Target, a DUF559 domain-containing protein from Pseudomonadota: MFTPFHPDMKLKAKSLRKNMTEPEKKLWFGYLRYAKAKFLRQKPIESYIVDFYCSSKKLVIELDGDSHFLTQEAINKDLKRDKILQEKYEIKVLRFLNSEVVSNFDGVCEEIERWIK

Starting binder, a 119-residue nanobody: EVQLVESGGGLVQPGGSLRLSCAASGRTDRINLIGWFRQAPGQEREFVALITWNLGTTDYSDSAKGRFTISRDNAKNTVYLQMNSLKPEDTGVYFCAAFIIRLNPKVYWGQGTQVTVSS

The site centred on the target's L94–L97 strand and the loop carrying D66, F69 and L70, with helical residues such as I75, L79, E100 and W115 around them. The nanobody's CDR3 lay against the strand and F69, CDR1 reached the target's L97, and CDR2 met the target's D66 and N104.

Every structure and binding effect here was computed, and none was measured. Numbering runs sequentially along each chain, without an antibody scheme. Mutations are always in the binder, and the residues they contact belong to the target. Each trial was compared with the reference, the best design up to that point, beginning with the starting nanobody.

Trial 1 combined N104Y, P105W and V107T in CDR3, and the predicted effect was strongly negative. P105 had rested against the target's D78 and L79, while the other two positions contributed little contact. The variant could not be placed reliably. Swapping a compact, rigid proline for tryptophan may have disrupted the loop, though any of the three could have contributed.

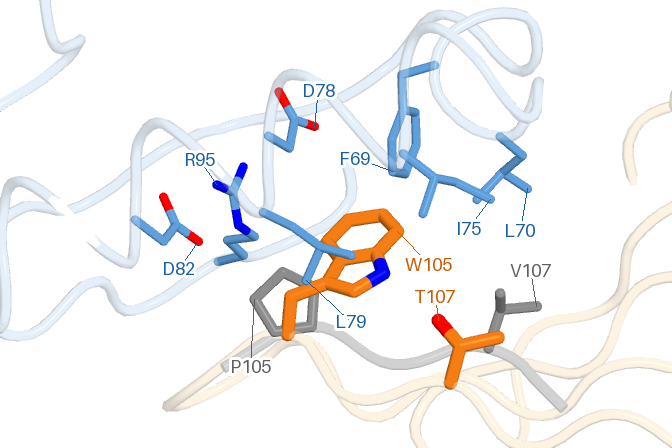
P105W and V107T near target I75, D78 and L79, with old side chains gray, new ones orange and target residues blue. Throughout, dashed lines are the polar contacts of just the one model drawn; the text follows the consensus of the predictions, so the two can differ.

Trial 2, L55V in CDR2, was predicted to be helpful. Leucine had touched the target's N104, whereas valine settled against the target's S103. The shorter, branched side chain perhaps fitted this edge of the site more snugly. This design became the reference.

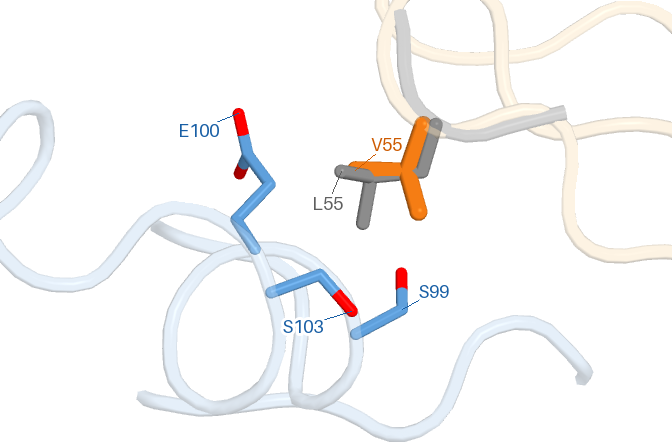
L55V near target S99, E100 and S103, with the old binder laid onto the new pose.

Trial 3 paired I101D with P105L and gave a much poorer predicted binder. I101 had nestled among the target's F69, R95, F96 and L97, and aspartate kept no steady contact there. L105 held the target's L79 but lost R95. The pose shifted, CDR2 lost contacts, and the binder's E44 approached the target's like-charged E73. A carboxylate probably suited the largely nonpolar patch poorly, although its effect was not isolated.

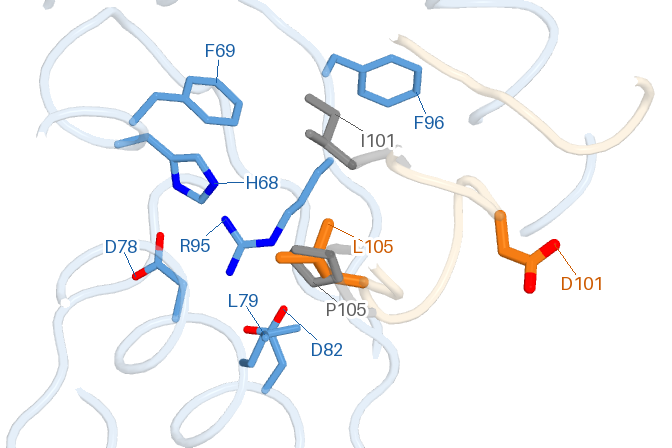
I101D and P105L near target F69, L79, R95 and F96.

Trial 4, L33I with F99L, underperformed in silico. In CDR1, I33 kept the target's L97 and added F69. In CDR3, L99 touched the target's F69 and I75, as phenylalanine had. No partner was lost, so the contacts did not explain the decline.

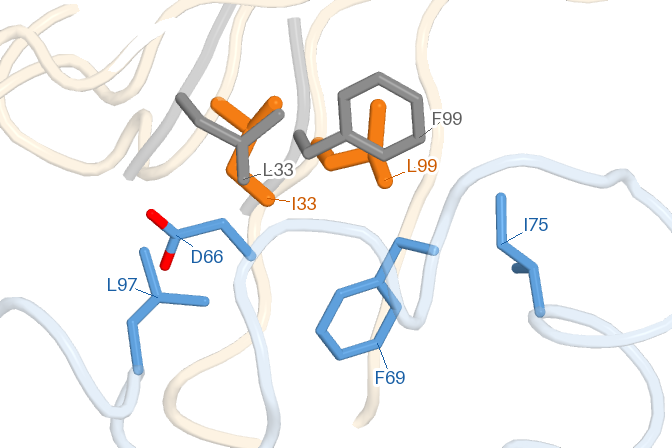
L33I and F99L near target F69, I75 and L97.

Trial 5, I101V, was predicted to be harmless, leaving the reference in place. Valine, one carbon smaller, gave up the target's R95 and F96 but retained F69 and L97. Those two hydrophobic contacts were apparently enough.

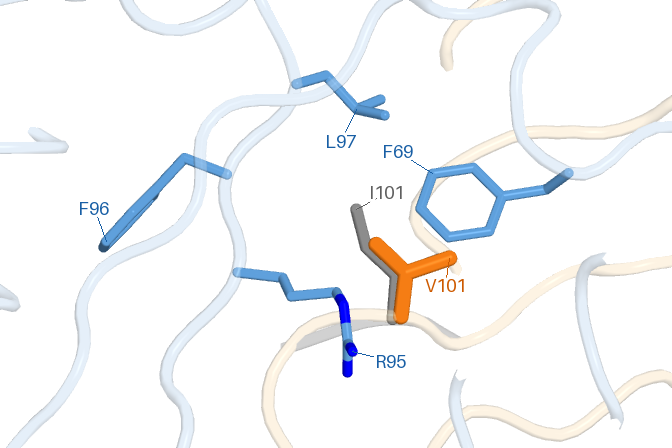
I101V beside target F69, R95, F96 and L97.

Trial 6 brought together N32V and I101T, which the calculation strongly disfavored. N32, in CDR1, had only grazed the target's L97 and E100, and the variant had no dependable pose. Threonine resembles the tolerated valine in shape but replaces a methyl with a hydroxyl, so polarity beside the target's F69 and L97 was a plausible cause.

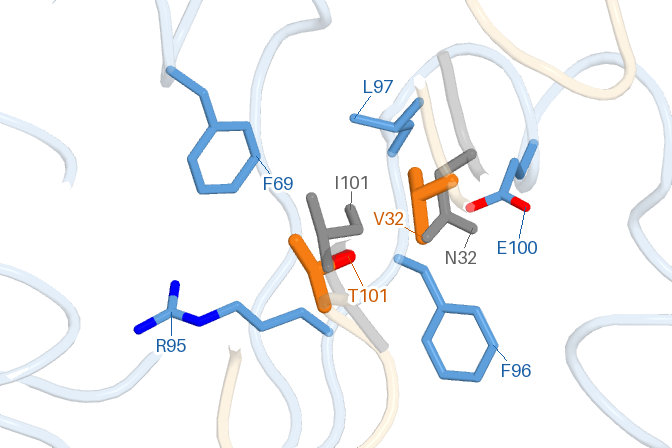
I101T and N32V near target F69, L97 and E100.

Trial 7 introduced R102K, L103G and V107P, and was predicted to be very harmful. R102 had hydrogen-bonded to the backbone of the target's R95, lain against L94 and F96, and formed a salt bridge with E100. L103 had covered the target's L94 and W115, and V107 had touched I75. No convincing complex emerged. Lysine keeps the charge but lacks arginine's flat hydrogen-bonding group, glycine removes a side chain, and proline constrains the backbone, so several explanations remained open.

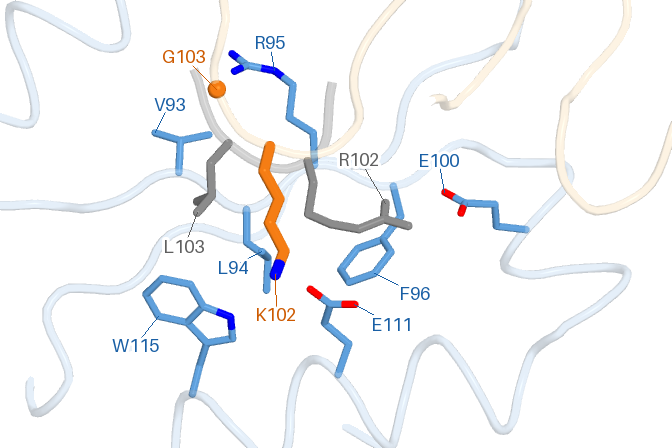
R102K and L103G near target L94, R95, E100 and W115, with the variant laid onto the earlier pose.

Trial 8 tested F99L alone, and the predicted effect was negative. Leucine kept the target's F69 but no longer reached I75, and the binder's T57 lost its hydrogen bond to the target's D66. Leucine's shape seemed a poorer fit here, which could also account for trial 4.

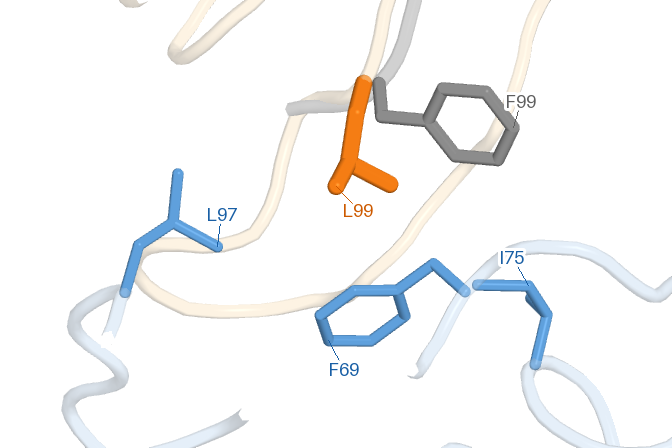
F99L near target F69, I75 and L97.

Trial 9, L103F, performed about as well as the reference in silico and was not kept. The ring stayed on the target's W115 and exchanged L94 for K92, suggesting room for more than one large hydrophobic side chain.

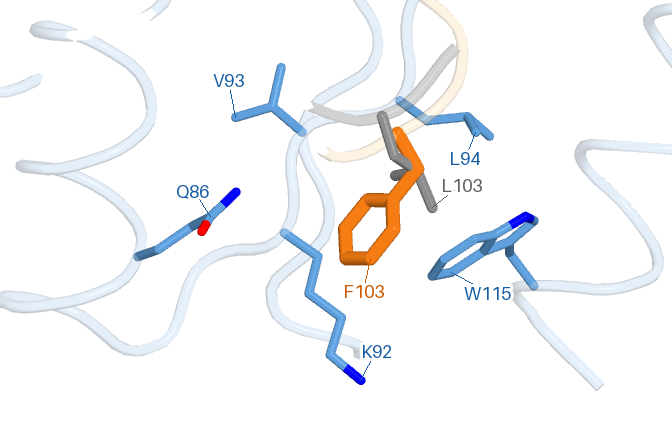
L103F near target K92, L94 and W115.

Trial 10 joined L33V to I101W and produced a poorer predicted binder. V33 still touched the target's L97. W101 kept F69 and R95, reached L79 and hydrogen-bonded to D64, but left F96 and L97. As in trial 3, the pose moved, CDR2 lost contacts, and the binder's E44 neared the target's E73. The bulky ring may have gained its new partners by displacing the nanobody.

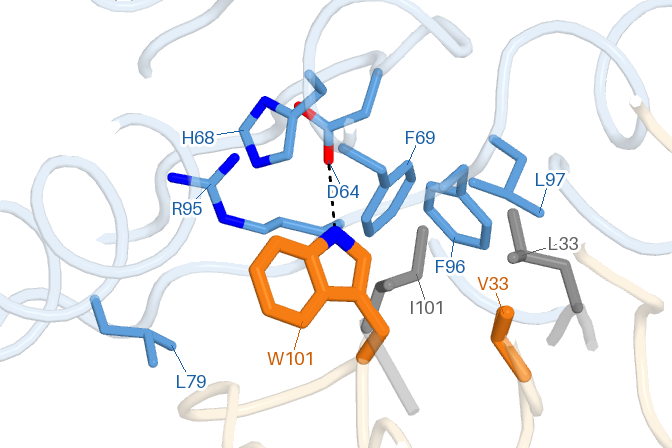
I101W and L33V near target D64, F69, L79 and L97.

Trial 11, D59W with N104H, was disfavored by the calculation. In CDR2, D59 had merely brushed the target's S67, while tryptophan leaned on D66. The binder's L50 and T57 both lost D66, with T57 now touching the target's S99. H104 found no stable partner, where asparagine had skimmed L79. Tryptophan may have crowded out its neighbours, but it was not tested alone.

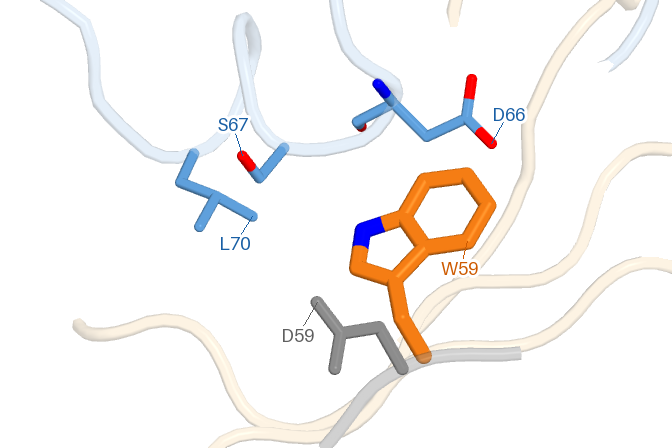
D59W near target D66, S67 and L70.

Trial 12 combined T57S and F99H, and it underperformed badly in silico. T57 had hydrogen-bonded to the target's D66, and F99 had sat against F69 and I75. The variant's position was too uncertain to read contacts from. Serine keeps a hydroxyl, so the more polar ring at 99 seemed the likelier problem.

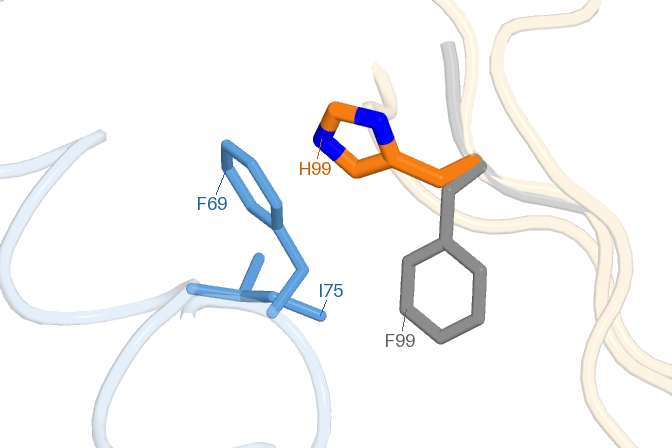
F99H near target F69 and I75, with the variant laid onto the earlier pose.

Trial 13, T52V with I101V, gave a better predicted binder. In CDR2, V52 touched the target's D66 and L97, like the threonine before it, and V101 again held F69 and L97. The binder's F99 gained the target's L70, P105 gained F69, and T57 traded its D66 hydrogen bond for contact with the target's S99. Since I101V alone had been neutral, the gain pointed to T52V or the pairing, perhaps because a methyl suited L97 better than a hydroxyl. Both mutations entered the reference.

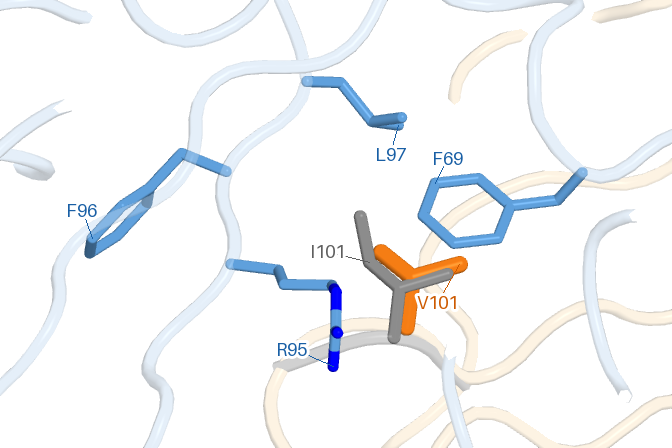
I101V beside target F69, R95, F96 and L97.

Trial 14 made T57N, F99I and V107R, and outperformed the reference in silico. N57 stayed on the target's S99, while I99 kept F69 but released L70 and I75. Where V107 had touched only I75, arginine stretched along the target's T71, Q72 and I75 and hydrogen-bonded to the backbone of L70. The binder's V101 also regained R95, and P105 picked up I75. Arginine's reach offered a plausible explanation, though no mutation could be credited individually. All three were carried forward.

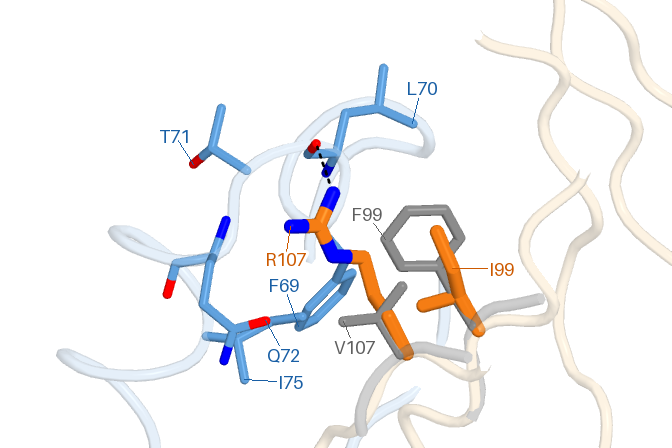
V107R and F99I near target F69, L70, T71, Q72 and I75.

Trial 15, V55H with R107N, had a strongly negative predicted effect. Histidine left the target's S99 and S103 to hydrogen-bond with its N104, and the binder's L50 and V52 lost S67 and D66, respectively. N107 lost the backbone hydrogen bond and only skimmed the target's F69, Q72 and I75. Asparagine was probably too short, and histidine may have nudged CDR2 aside.

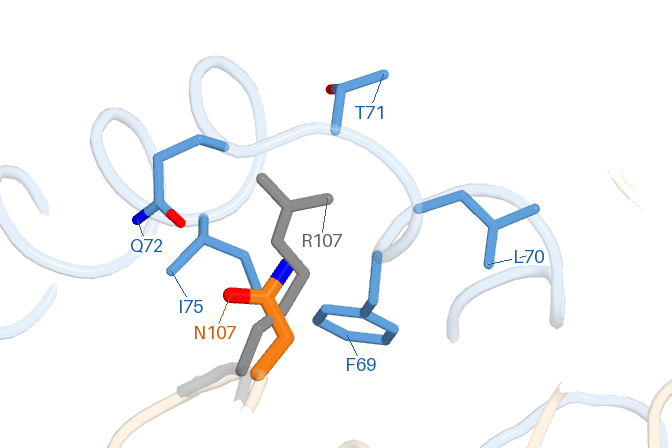
R107N near target F69, L70, Q72 and I75.

Trial 16 paired N32V with N104Y, and was predicted to be harmless. V32 made firmer contact with the target's L97, and Y104 reached L79 and D82, but the binder's L50 lost S67 and V101 lost L97. The reference stayed unchanged. Tolerance of both mutations here cast more suspicion on their companions in trials 1 and 6, although the background had changed.

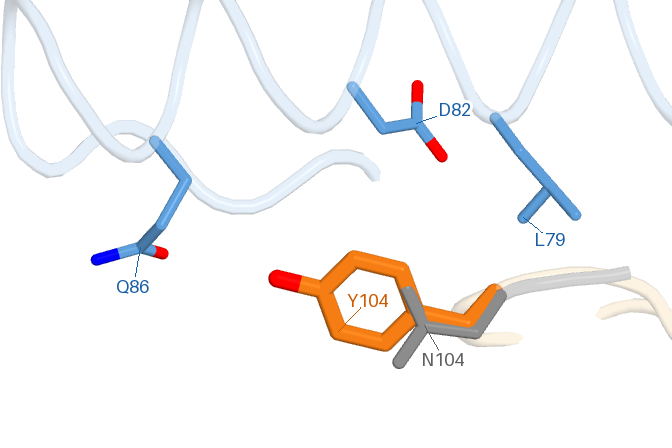
N104Y near target L79, D82 and Q86.

Trial 17, L50E with I99N, was heavily disfavored by the calculation. L50, in CDR2, had lain against the target's D66, S67 and L70, all of which glutamate scarcely reached. N99 kept F69 and hydrogen-bonded to its backbone, yet the binder's V101, P105 and R107 each lost a partner. Repulsion from D66 and reduced hydrophobic cover for F69 were both plausible costs.

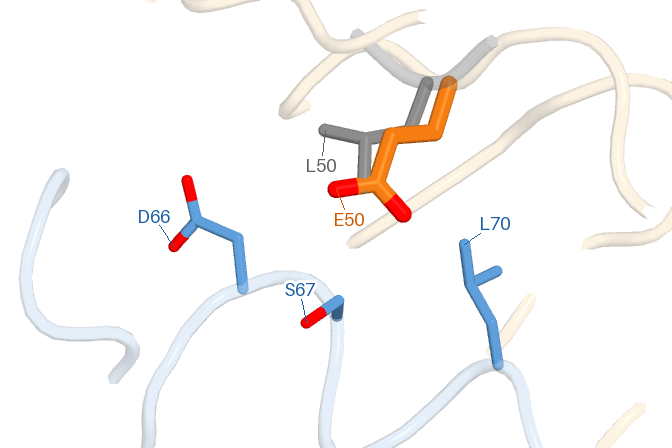
L50E near target D66, S67 and L70.

The best design overall came from trial 14. It carried T52V, L55V, T57N, F99I, I101V and V107R, had a confidently modelled interface, and was a far better predicted binder than the start.

Final sequence: EVQLVESGGGLVQPGGSLRLSCAASGRTDRINLIGWFRQAPGQEREFVALIVWNVGNTDYSDSAKGRFTISRDNAKNTVYLQMNSLKPEDTGVYFCAAIIVRLNPKRYWGQGTQVTVSS

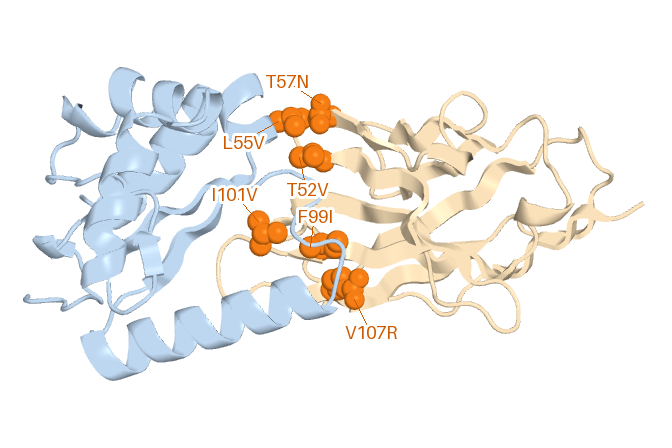
The final complex, with the target pale blue, the binder pale orange and side chains that differ from the start as orange spheres.

Against this target, the predictions favor hydrophobic cover for F69 and L97. On the binder, that means valine or isoleucine at 101, leucine at 33, valine at 52, and phenylalanine or, in the final combination, isoleucine at 99. The best design also kept R102, bonded to the backbone of the target's R95 and salt-bridged to E100 and E111, and P105, tucked against F69, I75, L79 and R95. Binder position 103 accepted leucine or phenylalanine against the target's W115.

Around that core, the predictions favor a small valine at binder position 55, and the binder's F37, F47 and L50 against the target's L70. The long arginine at 107, reaching L70's backbone, belonged to the best combination.

They disfavor leucine at 99 and, on evidence from combined mutations, polar or charged residues at 99 and 101, tryptophan at 59, 101 or 105, and glutamate at 50 beside the target's D66. A new hydrogen bond was not enough to improve a prediction when the surrounding packing was lost.